User: The target is an SCP2 domain-containing protein from Actinomycetota.

Target sequence: MHIDDEAFFVGLADELNAHPEQFKVLGDADMVAALVMRKTDGDFAVRIAFEGLRVEAVAEIPAADAALADYYLDGPFTAWQAMFDDILANGSASGRLTINSLALLGTDIRLRGDDPMGVDKFSRFNQTLQEYLDGAARTAVAAS

Starting minibinder: PRRRRRRRRAEEDRDELMLRVARRTIRYLEAALANGGASDSVRRQLRYLKYELRIIEARKAARQ

In silico complex, binder last:
């Protein structure tokens, strides 16, 4: 599983969009989030746009453009890989390896954004983002 | 000394941001459960967030 690849995140979007009812309790989302994976051989960044119960757009972007999103989550590739490894092992991210836990403690993945109103969208929609990322457990099974 | 005060203020501002984010996230997830959303993952996340909020609060208090 290559998580530093636009196609991986497009696959997560296809999985979420195929099962929108599972997010009904979380309500409609309205956010543009960016994920930044820092690597020694070149950073990977992806922008993901949520509207309603769907992901409307996924695009790899330059890491410098992550600041144009409502918020971005910025951390080393190994932290991102650890979260996705946990998703594969358990079907969903567990406690301390959720994006909330990683971002709030500031030890692995950092929540960033220049506009407090944009950053507040993380507070509102981070569980929707986590459910999107958890889709990796299902897309990995389909690819095997 | 002015540069050192700005560094400490920036660290305090970041802690305040993280506390705001954690508290708001907790409120949003509690509202989701109250509206009839039964989800073990949301309940687990609430438990971990409340524990982590206490860690952040203790860390901030230790700096005062």
């Amino acid at each position: 599983m290559h998580i530093d690849d636009e196609a991986f995140f497009v696959g997560l979007a296809d999985e979420l969009n195929a099962h929108p009812e599972q997010f009904k309790v979380l309500g409609d989302a309205d956010m543009v989030a960016a994920l930044v994976m820092r690597k020694t051989d070149g950073d990977f960044a992806v922008r993901i746009a949520f509207e309603g119960l769907r992901v409307e757009a996924v695009a790899e972007i330059p890491a410098a453009d992550a600041a144009l999103a409502d918020y971005y989550l910025d951390g080393p590739f190994t932290a991102w890989q650890a979260m996705f490894d946990d998703i594969l092992a358990n079907g969903s991210a567990s406690g301390r390896l959720t994006i909330n836990s990683l971002a709030l403690l500031g030890t692995d993945i950092r929540l960033r954004g220049d506009d407090p109103m944009g950053v507040d969208k993380f507070s509102r929609f981070n569980q929707t983002l986590q459910e999107y990322l958890d889709g990796a457990a299902r897309t990995a099974v389909a690819a095997s | 000394p002015r540069r050192r005060r700005r560094r400490r203020r920036a660290e305090e501002d970041r802690d305040e941001l993280m506390l705001r984010v954690a508290r708001r996230t907790i409120r949003y997830l509690e509202a989701a459960l109250a509206n009839g959303g039964a989800s073990d993952s949301v309940r687990r996340q609430l438990r971990y967030l409340k524990y982590e909020l206490r860690i952040i609060e203790a860390r901030k208090a230790a700096r005062q």

Reply: All structures and outcomes here are computed, so any statement about binding reflects interface scoring rather than experiment.

User: What happens with Ala22 to Ile in the binder's first helix, plus Leu49 to Ser in its second?

Reply: The variant ranks lower than the starting design, which remains the parent. Ala22 rests against the target's Leu104, and Leu49 grazes it. The variant cannot be placed reliably, so crowding by isoleucine and the loss of leucine's nonpolar bulk are both only possibilities.

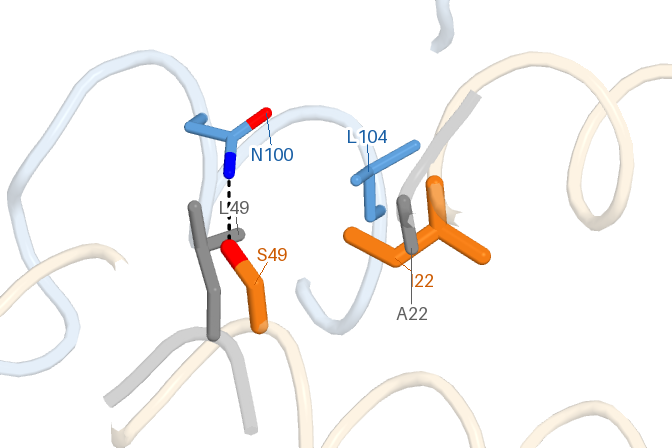
Ala22 to Ile and Leu49 to Ser by target Asn100 and Leu104, with old side chains gray, new ones orange and target residues blue. In every panel, a dashed line is a polar contact in that particular model; the text counts only contacts that most of the models share.

User: And Gly36 to Arg, in the binder's loop?

Reply: It ranks lower. Gly36 has no consistent contact with the target, and with arginine the binding arrangement becomes uncertain. The contacts offer no explanation.

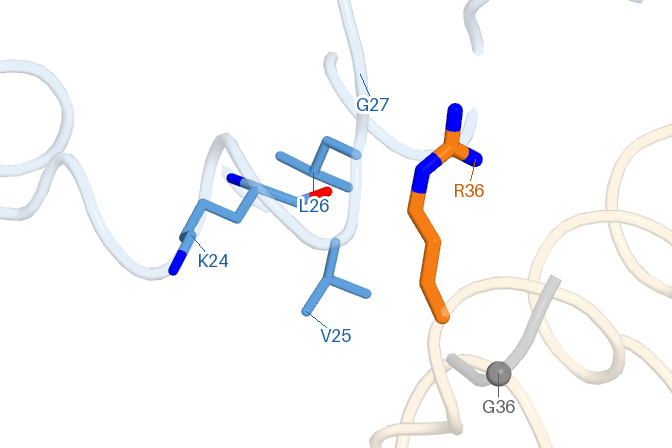
Gly36 to Arg near target Lys24, Val25, Leu26 and Gly27.

User: What about Gln45 to Arg with Tyr48 to Glu, both in the second helix?

Reply: The ranking is about level, so the parent stays. Gln45 hydrogen-bonds to target Thr98, whereas arginine lies along Thr98, Asn100 and Gln127 without that bond. Tyr48 covers target Gly95, which the smaller glutamate hardly reaches. Gains and losses may cancel.

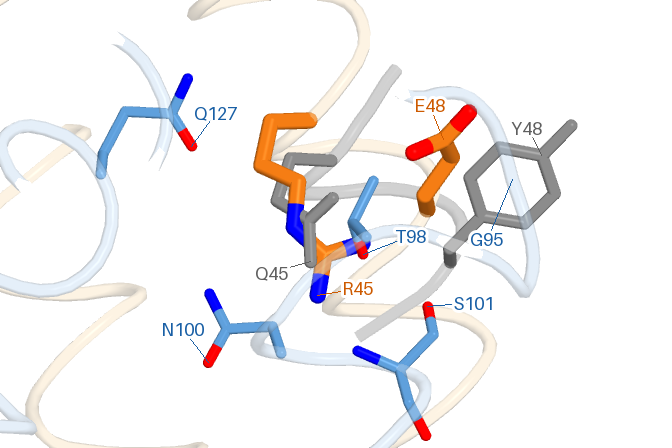
Gln45 to Arg and Tyr48 to Glu with target Gly95, Thr98, Asn100 and Gln127.

User: Arg44 to Gln and Ile55 to Ala, in the same helix?

Reply: This pair is inferior by the score, and yields no dependable model of the complex. In the parent, Arg44 only brushes target Ser92, while Ile55 sits against target Leu105. Alanine may be too short to cover that leucine, but the substitutions are not separated.

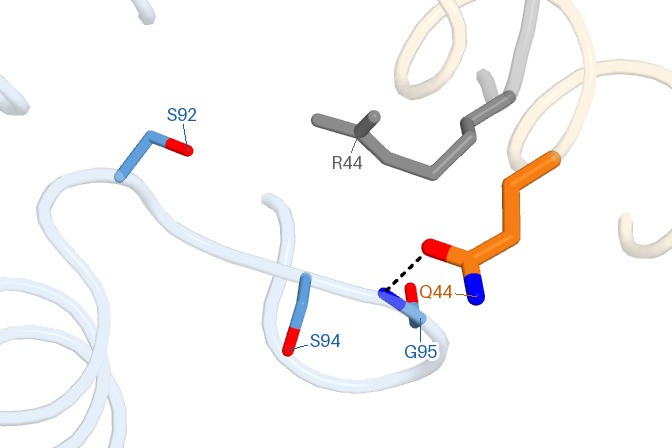
Arg44 to Gln near target Ser92, Ser94 and Gly95.

User: Suppose Leu19 to Ile, in the first helix, joins Gly36 to Arg and Gln45 to Asn.

Reply: The variant ranks about even and is not kept. Neither residue at 19 touches the target consistently. Arg36 now meets target Val25 and Gly27, hydrogen-bonding to the Val25 backbone, so it is tolerated in this company. Shortening Gln45 moves its hydrogen bond from target Thr98 to Gln127.

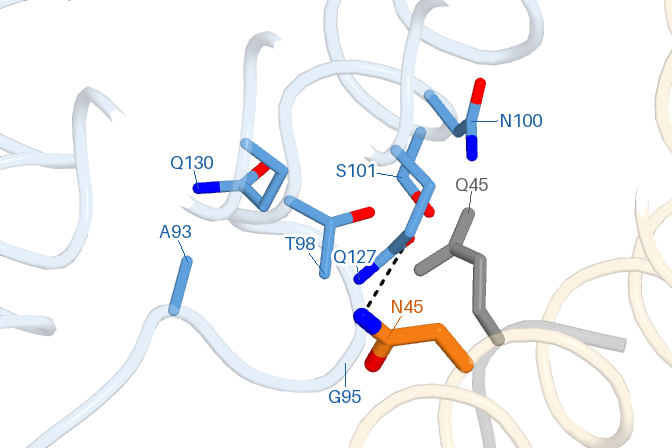
Gln45 to Asn among target Thr98, Asn100 and Gln127.

User: How does Thr25 to Gly fare, in the binder's first helix?

Reply: It ranks lower. Threonine hydrogen-bonds to target Asn126, and with glycine the binder has no well-defined placement. Losing the bond or loosening the helix could matter in this parent.

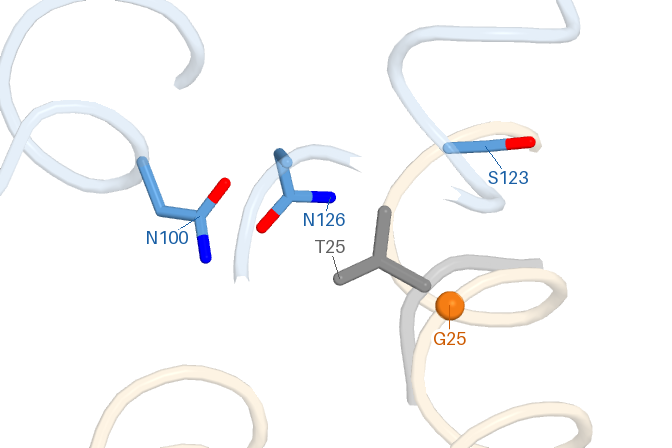
Thr25 to Gly beside target Asn100, Ser123 and Asn126.

User: And Thr25 to Val, with Ser41 to Asn in the second helix?

Reply: The score is essentially unchanged, and the parent stays. Valine lacks threonine's hydroxyl but nestles against target Leu104, Ser123 and Asn126. Ser41 skims target Gln127 and Glu131, while asparagine bonds to Ser92. The binder also shifts: Gln45 gains bonds to target Asn100 and Gln127, and Val21 leaves target Phe122.

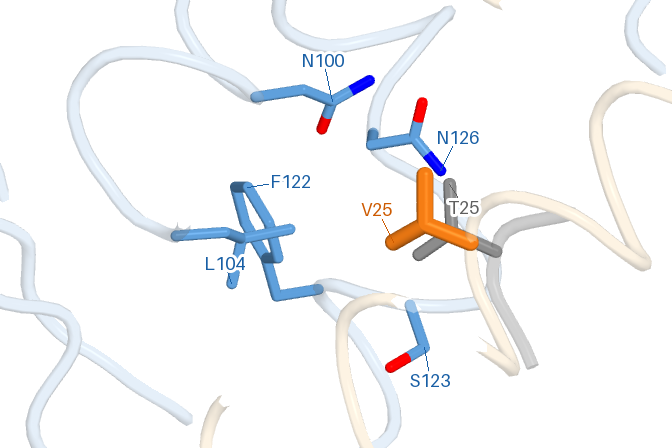
Thr25 to Val with target Leu104, Ser123 and Asn126.

User: What about Tyr28 to Phe, in the first helix, with Ile55 to Val?

Reply: It ranks level with the parent and is set aside. The ring at 28 keeps target Arg124 but loses Ser123, and valine scarcely reaches target Leu105. A new bond from binder Arg14 to the backbone of target Gly106 may compensate.

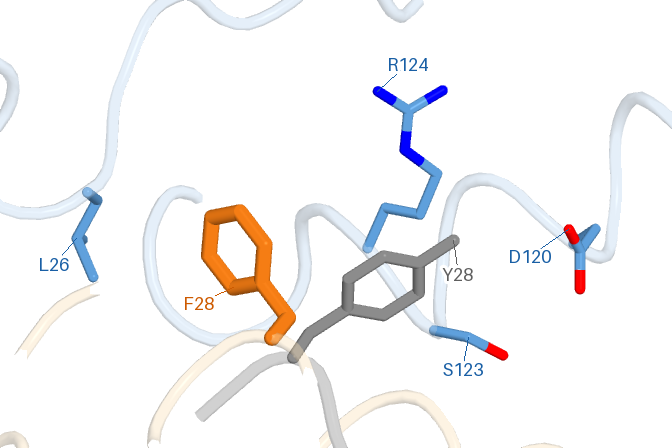
Tyr28 to Phe by target Asp120, Ser123 and Arg124.

User: What do Ser41 to Leu, Tyr48 to Glu and Glu52 to Ile do along the second helix?

Reply: This variant ranks far higher and becomes the parent. Leu41 finds target Leu26, and Glu48 leaves Gly95 to hydrogen-bond with target Thr98 and Asn100. Position 52 gives up a bond to target Ser101, but isoleucine fits against Asn100, Leu104 and Leu105, a largely nonpolar patch that plausibly suits it better than a charge. Binder Tyr28 also gains a bond to target Asp120. No single substitution can be credited.

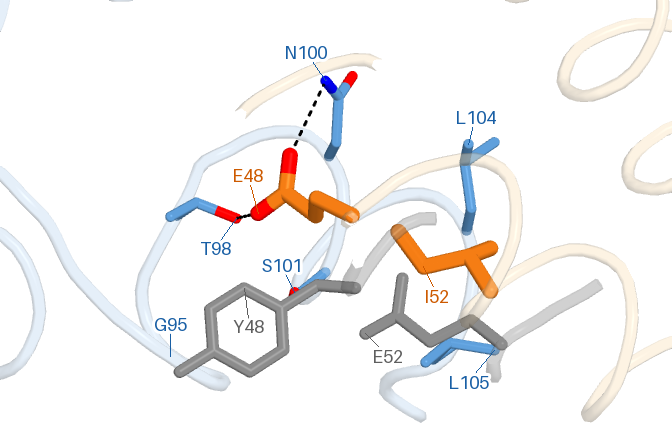
Glu52 to Ile and Tyr48 to Glu with target Thr98, Asn100, Leu104 and Leu105.

User: And Met18 to Lys, in the first helix?

Reply: Lysine is superior by the score and is carried forward. Methionine touches target Leu104 and Leu111, while lysine keeps only Leu104, presumably through its hydrocarbon stem. Binder Thr25 gains a bond to the target's Ser123 backbone, but Val21 loses its bond to that serine and some packing on target Leu105 disappears. The contacts do not clearly explain the gain.

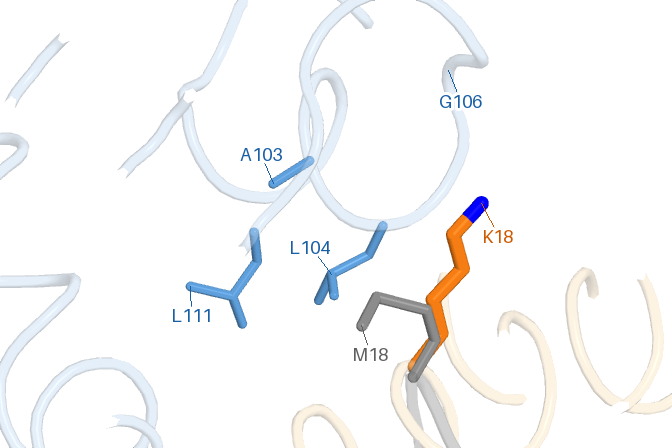
Met18 to Lys near target Leu104 and Leu111.

User: How about Ile55 to Glu?

Reply: The ranking barely moves, so isoleucine stays. Glutamate still lies against target Leu105, and binder Tyr51 joins it there. Position 55 apparently need not be strictly nonpolar.

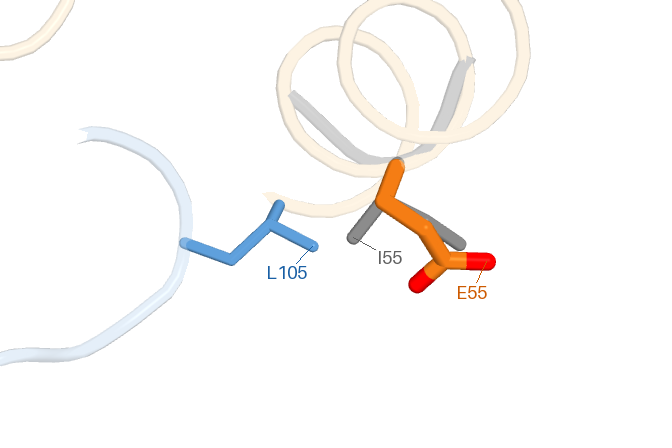
Ile55 to Glu beside target Leu105.

User: Val21 to Phe, in the first helix, together with Ile52 to Val?

Reply: The pair ranks far lower, with no trustworthy placement. Val21 fits among target Leu104, Leu111 and Phe122, where a ring may be too large. Valine at 52 may also cover target Leu104 and Leu105 less well than isoleucine. Either could be responsible.

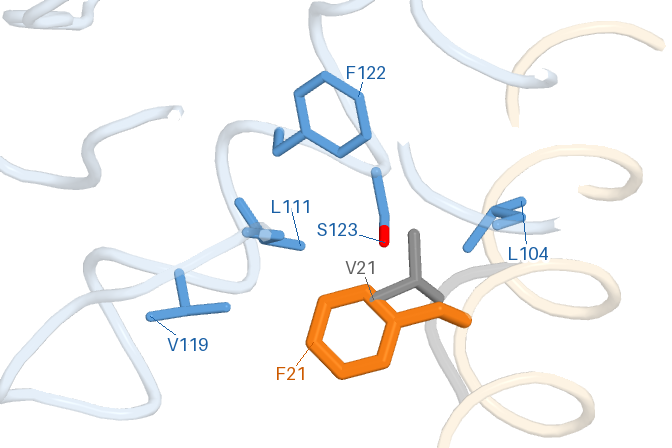
Val21 to Phe among target Leu104, Leu111 and Phe122.

User: What about Gln45 to Leu, Ile55 to Leu and Arg59 to Met, all in the second helix?

Reply: They rank about the same and are not adopted. The leucines preserve contact with target Gln127 and Leu105, respectively. Methionine cannot make arginine's hydrogen bond to the Leu105 backbone, and binder Glu48 loses its bond to target Asn100, yet the combination tolerates both losses.

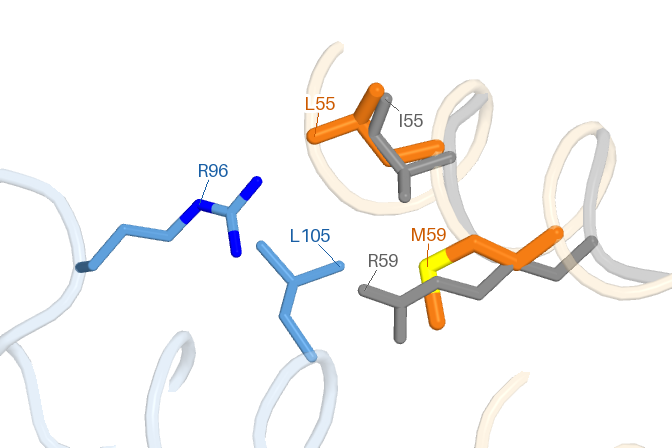
Ile55 to Leu and Arg59 to Met near target Arg96 and Leu105.

User: And Thr25 to Asn with Ile55 to Leu and Arg59 to Phe?

Reply: That variant is inferior by the score. Asn25 keeps threonine's bonds to target Ser123 and Asn126 and adds Asn100 and Gln127. Leu55 still meets target Leu105, but Phe59 makes no lasting contact, and binder Glu48 loses its Thr98 packing and Asn100 bond. Extra hydrogen bonds at one position do not guarantee a better predicted interface.

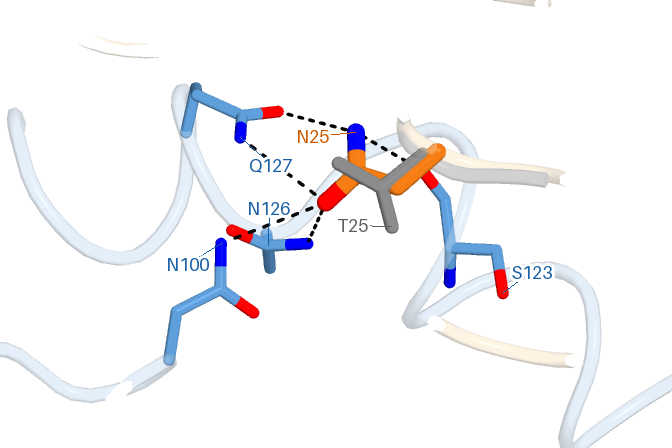
Thr25 to Asn with target Asn100, Ser123, Asn126 and Gln127.

User: What does Leu49 to Arg do?

Reply: It ranks far lower. Leu49 rests on target Asn100, and with arginine no reliable complex emerges. A long, charged side chain is probably hard to accommodate in the middle of the interface.

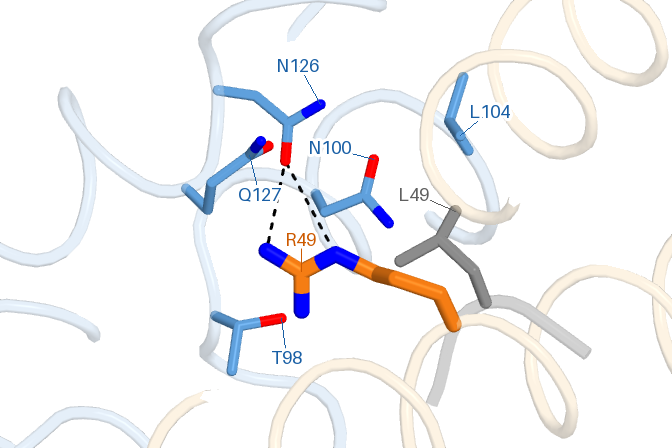
Leu49 to Arg near target Thr98, Asn100 and Leu104.

User: What if Thr25 to Gly is paired with Gln45 to Asn?

Reply: The variant ranks higher and is the new parent. Glycine gives up threonine's bonds to target Ser123 and Asn126. Where Gln45 only leans on target Gln127, asparagine hydrogen-bonds to Asn100, Asn126 and Gln127, and binder Val21 regains its backbone bond to Ser123. Glycine may make room while Asn45 takes over the polar contacts. Neither substitution helps in its earlier setting, so context seems to matter.

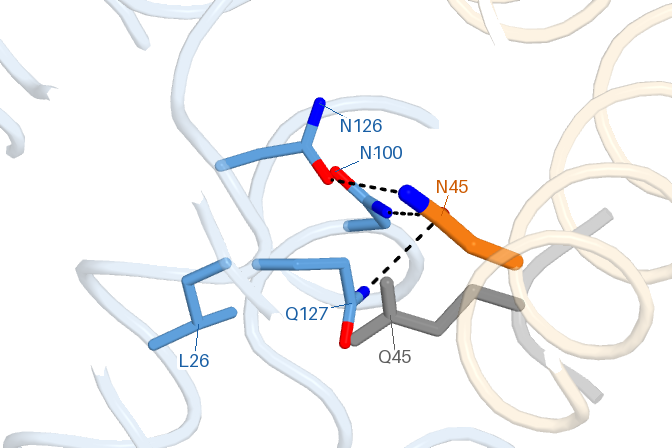
Gln45 to Asn with target Asn100, Asn126 and Gln127.

User: And Ala32 to His, in the first helix, with Gly36 to Arg?

Reply: The score holds about steady, leaving the parent in place. Neither original residue engages the target consistently. His32 bonds to the backbone of target Val25 and touches Leu26, while Arg36 just skims Lys24. Binder Leu41 loses target Val25, however, and Glu48 its packing on Asn100, perhaps offsetting the gains.

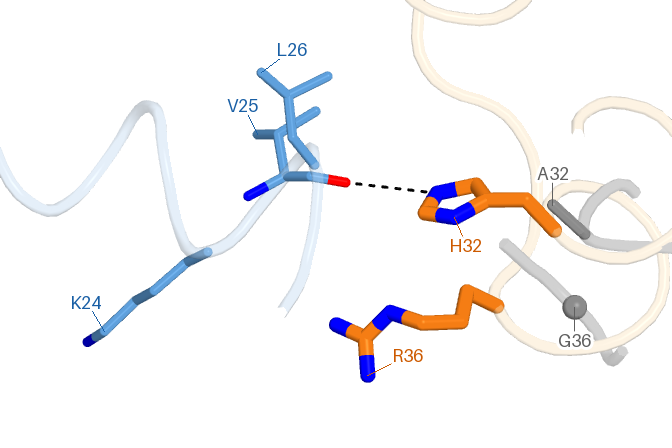
Ala32 to His and Gly36 to Arg by target Lys24, Val25 and Leu26.

User: How does Tyr28 to Glu compare?

Reply: It ranks lower. Tyrosine hydrogen-bonds to target Asp120 and spreads over Asp120, Ser123 and Arg124, while glutamate retains only Arg124. Losing the ring and placing an acid near Asp120 probably outweigh a new salt bridge from binder Arg20 to that aspartate.

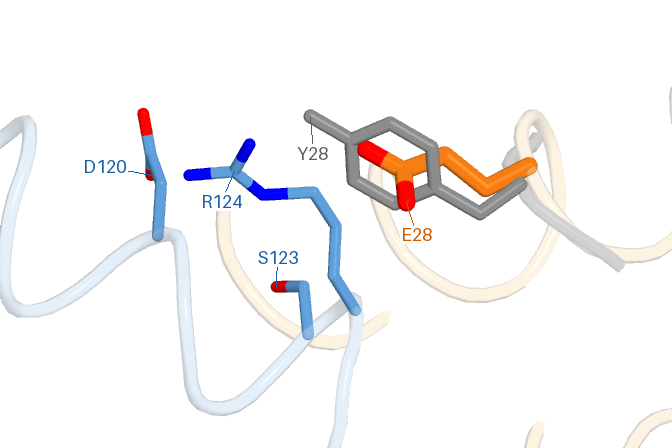
Tyr28 to Glu beside target Asp120, Ser123 and Arg124.

User: And Val21 to Ala with Tyr28 to Phe?

Reply: By the score, this is far inferior. Alanine keeps the backbone bond to target Ser123 but loses Leu104, Leu111 and Phe122. Phenylalanine retains target Ser123 and Arg124 but loses Asp120. The vacated nonpolar pocket is a likely cause, though not an isolated one: Phe28 is tolerated earlier, but in a parent without the Asp120 bond.

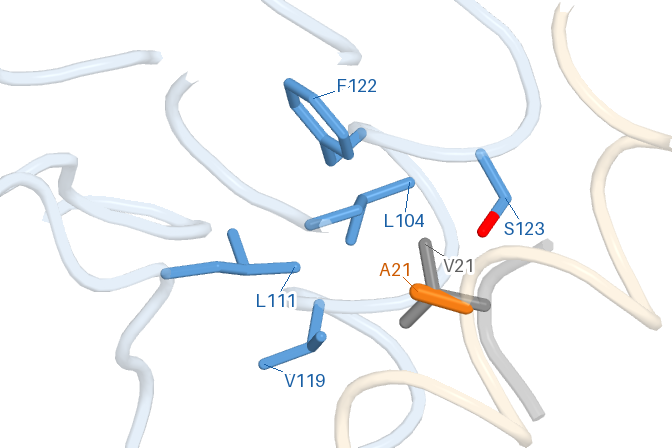
Val21 to Ala among target Leu104, Leu111, Phe122 and Ser123.

User: Which design is best overall?

Reply: The current parent, which ranks far higher than the start and has a confidently predicted interface. It carries Met18 to Lys, Thr25 to Gly, Ser41 to Leu, Gln45 to Asn, Tyr48 to Glu and Glu52 to Ile.

Its sequence: PRRRRRRRRAEEDRDELKLRVARRGIRYLEAALANGGASDLVRRNLRELKYILRIIEARKAARQ

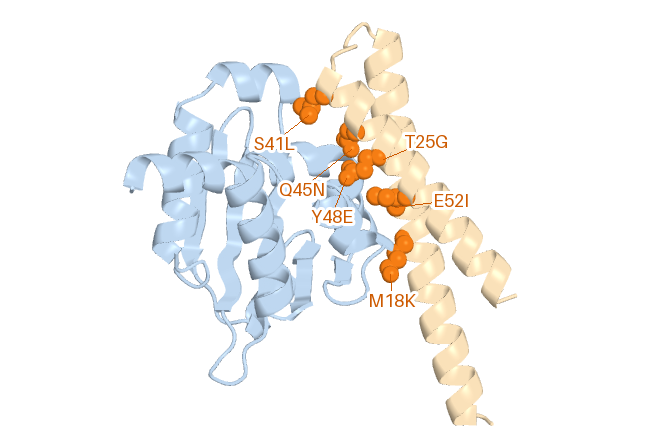
The whole final complex, with the target pale blue, the binder pale orange and side chains that differ from the start as orange spheres.

User: What does this target want from a binder?

Reply: The predictions favor well-fitted nonpolar side chains on its hydrophobic patches: binder Val21 among target Leu104, Leu111 and Phe122, Ile52 against Leu104 and Leu105, and Leu41 on Val25 and Leu26. Binder Leu49 rests on target Asn100, and Lys18 is preferred to methionine beside Leu104.

For the target's polar cluster of Thr98, Asn100, Asn126 and Gln127, they favor hydrogen-bonding partners, Glu48 and Asn45, with glycine at binder position 25 accompanying that asparagine. Binder Tyr28 supplies a ring and a hydroxyl for target Asp120, Ser123 and Arg124, while binder Arg24 forms a salt bridge with Asp120. Binder positions 55 and 59 are more forgiving.

The predictions argue against arginine at binder position 49 and glutamate at 28. They also disfavor resizing Val21 in either direction, although that evidence comes only from paired substitutions.